Target: bacterial redox-active disulfide protein 2.

Target sequence: MVRKKKEQGIKILGSGCSKCLALEKSAREALAELNVEENIDYITDFSQIASYGVMSTPALVVNRKVVSYGKVLNKDEVKELLEQNGIN

Starting minibinder sequence: NFLNYSIRELRRMVEYRLRELERYLERMKEHGKFHYFERIRKLIDKAVEKRSKKALALLMLAIQAIEDGVSPKEIERIFKAIERVLENQ

The two are predicted to dock like this:
């Protein structure tokens, strides 16, 4: 049985508003610059978003950890957070 | 994480954000959105009564969604999620 690495990777929490799309673009550019292939999952269900402990969106989750919330990050900011949290 | 705050602190935070939304809507001349305020205030009271930190967190998210121009249909989904949480408390 293949053991699935639960909750590894990157999630964006939010409703798909322009801020969420901007964060996604920054995250994809950061991954490209790091030459890393990771899926970005979108969590749009508000009850699920709240279960991460956040009260504002967009939020960025790296390997189960909320590393940013309530703001849109540029590529370099996302890259730094990814590196600090084991995605390199 | 909202779990690190007391119910009293979370209520204060939600009420502060509601006042910020009020000022924003007045500035932007979006008077048609003030109808959400009565429902939000009733849900705040119920969330505090039920000691529901998750409902208060969802209220924070709802206030932001209203400010961000999220559709009325999506706003209703958030309110329904809050009500569901409070029914299960």
């Amino acid at each position: 049985m293949v053991r699935k690495k639960k909750e590894q990777g990157i999630k964006i929490l939010g409703s798909g508003c322009s801020k969420c799309l901007a964060l996604e673009k920054s995250a994809r550019e950061a991954l490209a610059e790091l030459n890393v292939e990771e899926n970005i999952d979108y969590i749009t269900d508000f009850s699920q978003i709240a279960s991460y402990g956040v009260m504002s969106t967009p939020a960025l989750v790296v390997n189960r950890k909320v590393v940013s919330y309530g703001k849109v990050l540029n590529k370099d900011e996302v890259k730094e957070l990814l590196e600090q949290n084991g995605i390199n | 994480n909202f779990l690190n705050y007391s119910i009293r602190e979370l209520r204060r935070m939600v009420e502060y954000r509601l006042r910020e939304l009020e000022r924003y809507l007045e500035r932007m001349k979006e008077h048609g959105k003030f109808h959400y305020f009565e429902r939000i205030r009733k849900l705040i009271d119920k969330a505090v009564e039920k000691r529901s930190k998750k409902a208060l967190a969802l209220l924070m998210l709802a206030i932001q969604a209203i400010e961000d121009g999220v559709s009325p249909k999506e706003i209703e989904r958030i309110f329904k999620a809050i009500e569901r949480v409070l029914e299960n408390q």

Every structure and binding outcome here comes from computation, and none from measurement.

## Step 1: Phe2Val

Phe2Val is predicted to be neutral, and the starting design remains the incumbent. In the binder's N-terminal loop, Phe2 lies against target Ala50, Gly53 and Met55 and forms a backbone-to-backbone hydrogen bond with Gly53. Valine keeps all of this except the Ala50 contact, which suggests that the ring is dispensable. Elsewhere, binder Leu61 reaches Ala50 and binder Ala57 loses Met55.

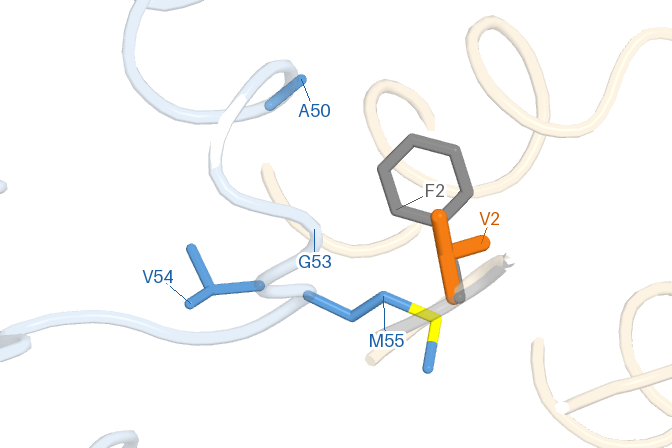
Phe2Val, with the old side chain in gray, the new one in orange, and target Ala50, Gly53, Val54 and Met55 in blue. In every panel, a dashed line is a polar contact in that particular model; only those that persist from model to model count as bonds in the text.

## Step 2: Ala57Ser

Ala57Ser is predicted to diminish binding and is discarded. Both side chains touch target Met55 from helix 3, so the cost may come from placing a hydroxyl, which needs a hydrogen-bond partner, against a nonpolar methionine. Binder Lys54 also stops resting against target Ser47, while binder Leu61 gains target Ala50.

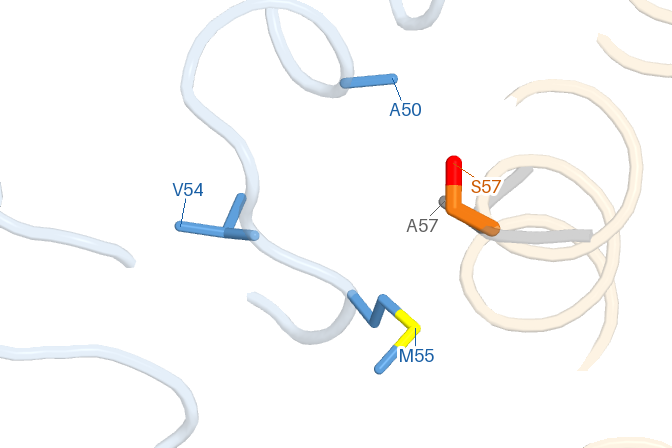
Ala57Ser beside target Ala50, Val54 and Met55.

## Step 3: Asn1Ser+Gln64Glu+Glu74Thr

With Asn1Ser+Gln64Glu+Glu74Thr, predicted affinity rises, and this design becomes the incumbent. On helix 3, Gln64 lies against target Ser56 and hydrogen-bonds to the backbone of target Thr57. Glutamate preserves both interactions and adds hydrogen bonds to the Ser56 and Thr57 side chains, whose hydroxyls are good donors for a carboxylate.

On helix 4, Glu74 grazes target Ser15, whereas Thr74 grazes target Phe46. Binder residue 1 only brushes target Gly53 in either form. The new hydrogen bonds are a plausible source of the gain, but the three changes arrive together and none can be credited alone.

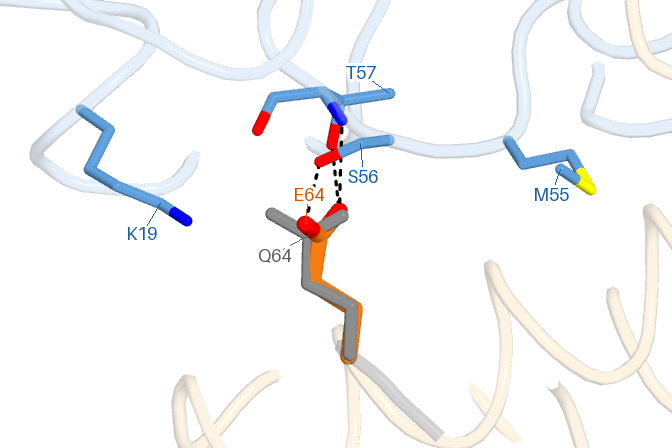
Gln64Glu with target Lys19, Met55, Ser56 and Thr57.

## Step 4: Met13Gln+Leu58Ala+Asp68Met

Met13Gln+Leu58Ala+Asp68Met is predicted to be strongly deleterious and is dropped. In the incumbent, Met13 on helix 1 touches target Met55. On helix 3, Leu58 covers target Phe46 and Ala50, and Asp68 forms a salt bridge with target Lys19.

The variant cannot be placed reliably on the target, so its contacts are unknown. Shrinking the leucine, removing the charge and making position 13 polar could each contribute.

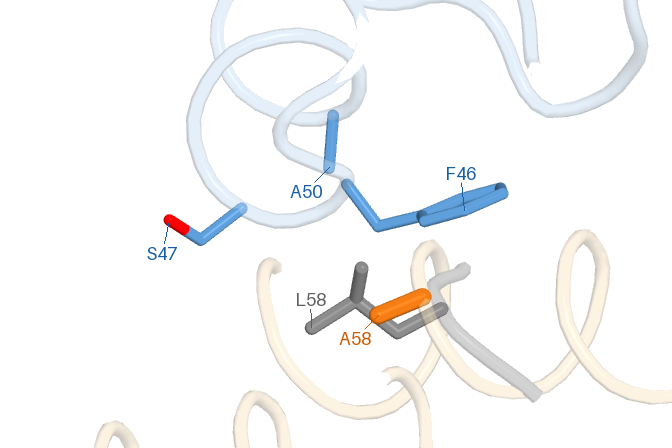
Leu58Ala near target Phe46, Ser47 and Ala50.

## Step 5: Ile78Ala

Ile78Ala is predicted to boost binding and joins the step 3 changes in the incumbent. This helix 4 position touches target Phe46 before and after. With alanine there, binder Ala65 also meets Phe46 and binder Leu61 extends to target Ile49 and Ala50, although binder Val70 loses target Ser15. The smaller side chain may leave more room for the aromatic ring and let helix 3 settle closer.

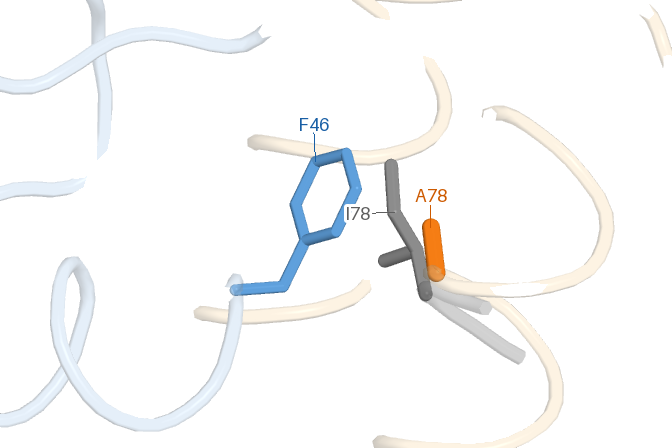
Ile78Ala next to target Phe46.

## Step 6: Met13Ser

Met13Ser leaves predicted affinity about level and is not kept. Methionine reaches from helix 1 to target Met55, while the short serine has no stable partner on the target. Several other binder residues surround Met55, which may make this contact redundant. The result also hints that the loss in step 4 owes more to positions 58 or 68, though serine is not glutamine.

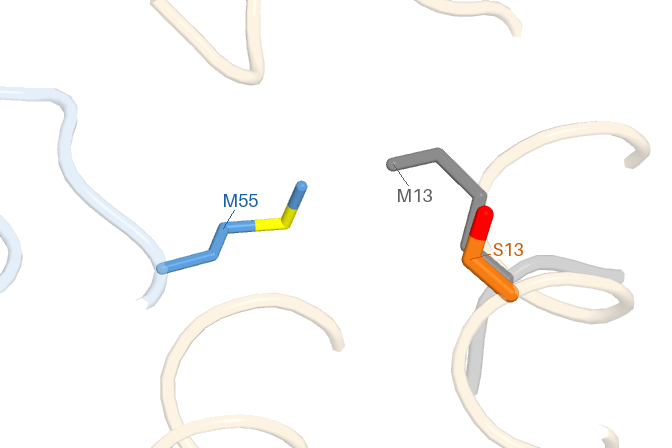
Met13Ser with target Met55.

## Step 7: Arg77Ala

Arg77Ala is predicted to be neutral, so the incumbent stands. From helix 4, Arg77 hydrogen-bonds to the backbone of target Thr44 and lies against target Phe46. Alanine loses the bond and only skims the ring. The arginine's contacts may do little more than repay the cost of ordering a long, well-solvated side chain.

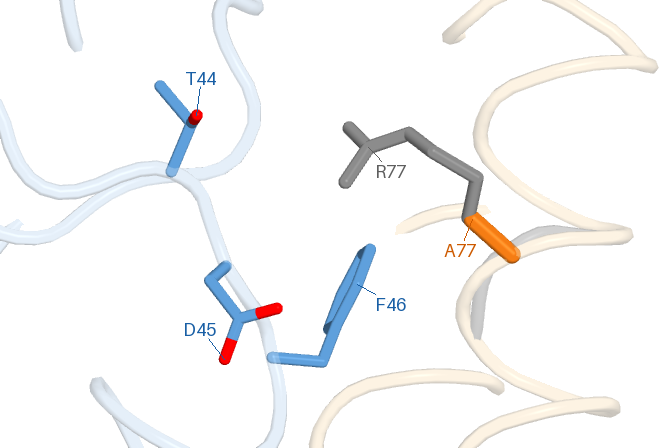
Arg77Ala alongside target Thr44, Asp45 and Phe46.

## Step 8: Lys46Glu+Val70Met+Gln89Asn

Lys46Glu+Val70Met+Gln89Asn has little effect on predicted binding and is set aside. Binder positions 46, on helix 2, and 89, at the C-terminus, make no lasting target contact in either form. Loop residue Val70 touches target Cys17, and methionine spreads further, across Ser15, Gly16 and Cys17. Binder Ala65 meanwhile loses target Phe46, possibly offsetting the wider coverage.

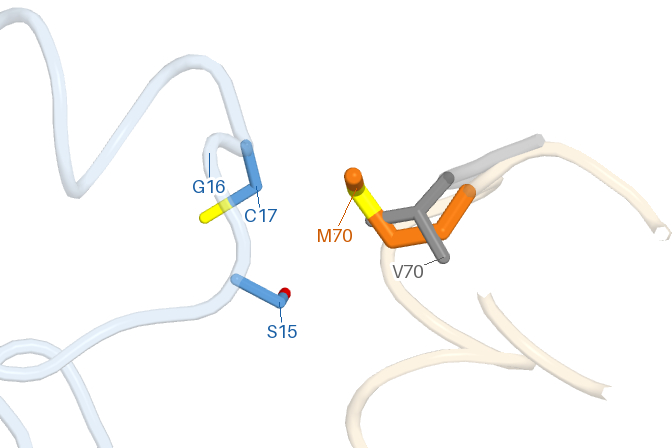
Val70Met with target Ser15, Gly16 and Cys17.

## Step 9: Phe2Trp

After Phe2Trp, predicted affinity holds steady, and phenylalanine stays. Tryptophan retains the contacts with target Ala50, Gly53 and Met55, along with the backbone bond to Gly53. It adds a hydrogen bond to the Ala50 backbone, presumably through its indole NH. Such a bond may simply replace one made with water.

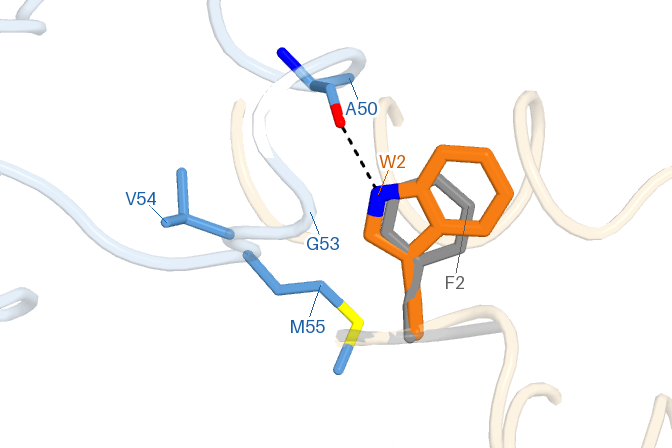
Phe2Trp among target Ala50, Gly53, Val54 and Met55.

## Step 10: Leu58Ile

Leu58Ile is predicted to be neutral and is not adopted. Both isomers sit against target Phe46 and Ala50 from helix 3, although binder Ala65 slips off Phe46 in the variant. This nonpolar patch appears to accept either branching pattern in a side chain of this size.

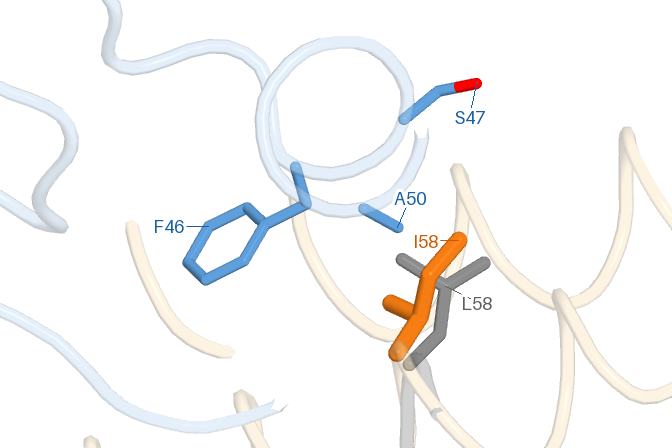
Leu58Ile beside target Phe46, Ser47 and Ala50.

## Step 11: Lys54Met

Lys54Met makes no appreciable difference to predicted binding, and the incumbent keeps lysine. On helix 3, Lys54 touches target Ser47 and Ala50 and hydrogen-bonds to Ser47. Methionine has a similar length but no amine, and it retains only Ala50. The bond to Ser47 therefore seems to contribute little.

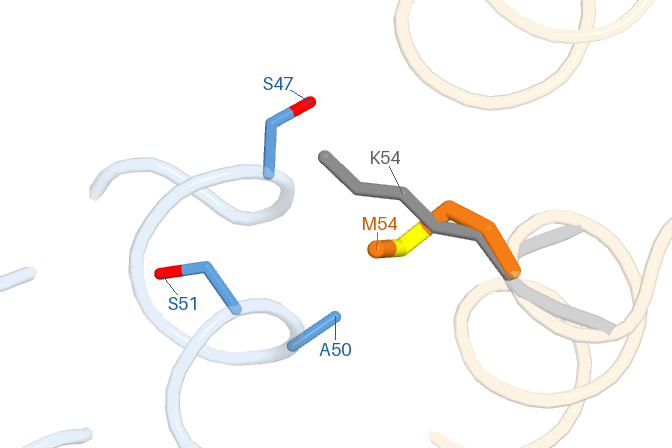
Lys54Met near target Ser47, Ala50 and Ser51.

## Step 12: Phe37Val+Lys54Phe+Glu64Gln

The combination Phe37Val+Lys54Phe+Glu64Gln is predicted to be neutral and is not carried forward. Binder position 37, on helix 2, has no persistent target contact either way. Phe54 gives up the hydrogen bond to target Ser47 but lies across Ser47, Ala50 and Ser51. Gln64 loses the side-chain bonds to target Ser56 and Thr57, while still touching both and bonding to the Thr57 backbone.

This reversal tempers the reading of step 3. Either another change here, perhaps Phe54, compensates, or the glutamate matters less than its contacts suggest.

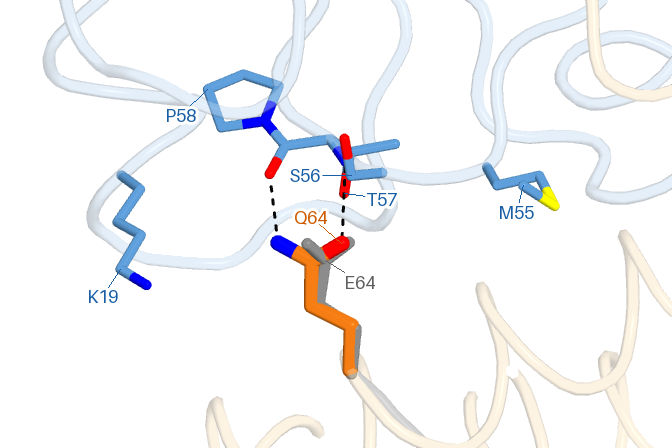
Glu64Gln with target Lys19, Met55, Ser56, Thr57 and Pro58.

## Step 13: Val70Met

Val70Met alone leaves predicted affinity essentially unchanged, so valine remains. As in step 8, the longer side chain adds target Ser15 and Gly16 to the Cys17 contact, and binder Ala65 loses target Phe46. The repeat suggests that the other changes in that step were not masking a benefit.

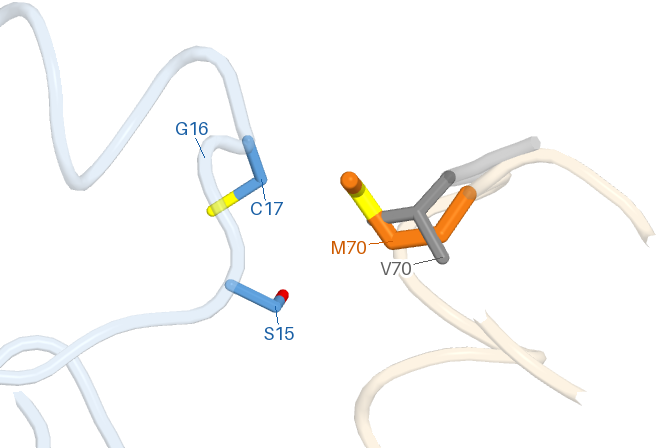
Val70Met beside target Ser15, Gly16 and Cys17.

## Step 14: Met60Ala

For Met60Ala the prediction is neutral, and the incumbent is retained. Alanine still reaches target Met55 from helix 3, though binder Ala57 loses Met55 and binder Ala65 loses target Phe46. Position 60 apparently sits close enough to the target for a methyl group to suffice.

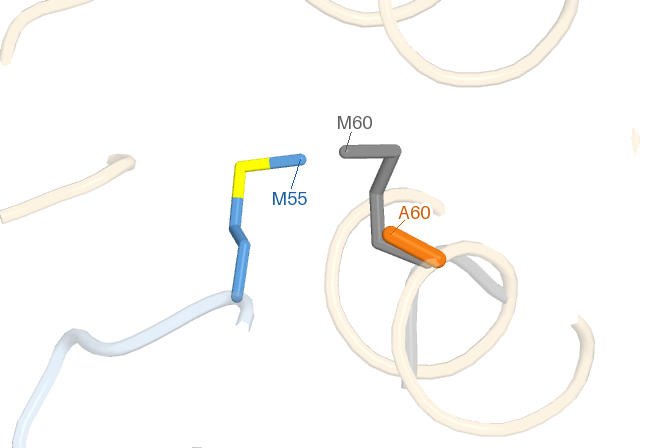
Met60Ala next to target Met55.

## Step 15: Phe2Tyr+Leu10Phe+Leu58Ile

With Phe2Tyr+Leu10Phe+Leu58Ile, predicted binding stays about the same, and none of the changes is kept. Tyr2 adds target Val54 to its neighbours and trades the backbone bond with target Gly53 for a hydrogen bond to the Ala50 backbone. Phe10, on helix 1, touches target Met55 as leucine does. Ile58 keeps target Phe46 but exchanges Ala50 for Ser47.

Binder Ala57 and Ala65 lose Met55 and Phe46, respectively. The added bulk seems to redistribute contacts without improving the overall fit.

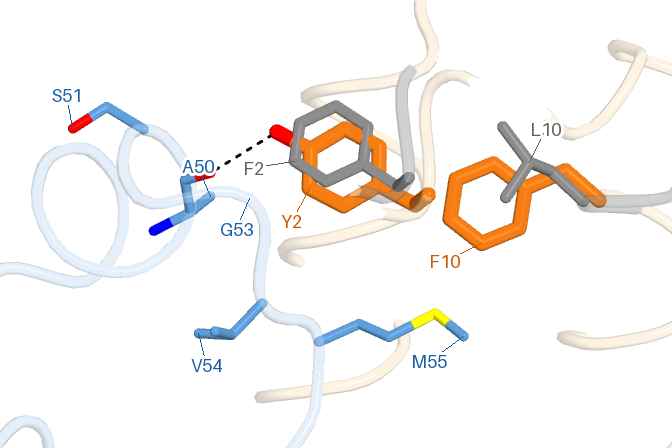
Phe2Tyr and Leu10Phe with target Ala50, Ser51, Gly53, Val54 and Met55.

## Step 16: Met60Leu+Val70Phe+Arg77Val

With Met60Leu+Val70Phe+Arg77Val, predicted affinity falls sharply, and the variant is rejected. Leu60 still meets target Met55, but Phe70 leaves target Cys17 and only brushes Ser15. Val77 loses the arginine's contacts with target Thr44 and Phe46. The disturbance reaches the centre of the interface, where binder Leu10 and Ala57 lose Met55 and binder Leu61 loses Phe46.

Each of these positions tolerates a different single change, so these particular side chains, or their combination, probably cause the loss. A rigid ring at 70 or a beta-branched residue in helix 4 might shift the binder, but this step cannot separate them.

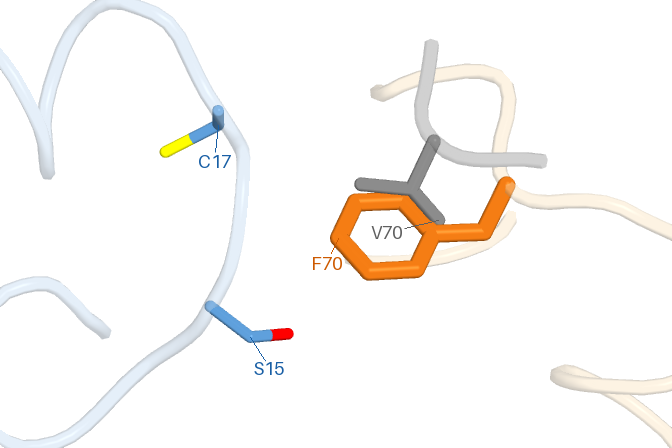
Val70Phe near target Ser15 and Cys17.

## The final incumbent

The best design carries Asn1Ser+Gln64Glu+Glu74Thr from step 3 and Ile78Ala from step 5. It is predicted to bind far better than the starting design, and its interface is modelled with confidence.

Final sequence: SFLNYSIRELRRMVEYRLRELERYLERMKEHGKFHYFERIRKLIDKAVEKRSKKALALLMLAIEAIEDGVSPKTIERAFKAIERVLENQ

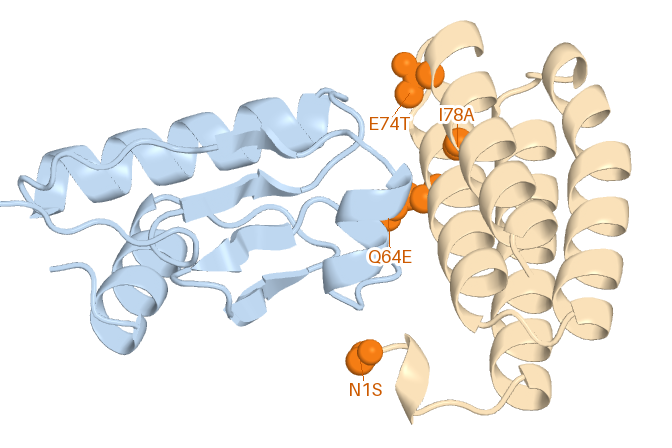
The whole final complex, with the target in pale blue, the binder in pale orange and the side chains that differ from the start as orange spheres.

## What this target wants

The predictions favor a close nonpolar fit around target Phe46 and Met55, with binder Leu61 spanning both. Near Phe46, they favor leucine or isoleucine at binder position 58 and alanine over isoleucine at 78, with Ala65, Thr74 and Arg77 completing the surroundings. Near Met55, they prefer alanine to serine at binder position 57. Binder positions 2, 10, 13 and 60 also surround Met55 but appear more forgiving of size.

The favored polar arrangement has a hydrogen-bonding side chain at binder position 64, glutamate in the best design, facing target Ser56 and Thr57. Binder Asp68 pairs with target Lys19. Neither contribution is tested in isolation. Extra contacts at binder positions 2 and 70 bring no predicted gain, and the hydrogen bonds from Lys54 and Arg77 are individually dispensable.

Besides serine at 57, the predictions argue against Met13Gln+Leu58Ala+Asp68Met, which removes nonpolar bulk and the salt-bridging charge together, and against Met60Leu+Val70Phe+Arg77Val, which loosens the modelled fit around both Phe46 and Met55.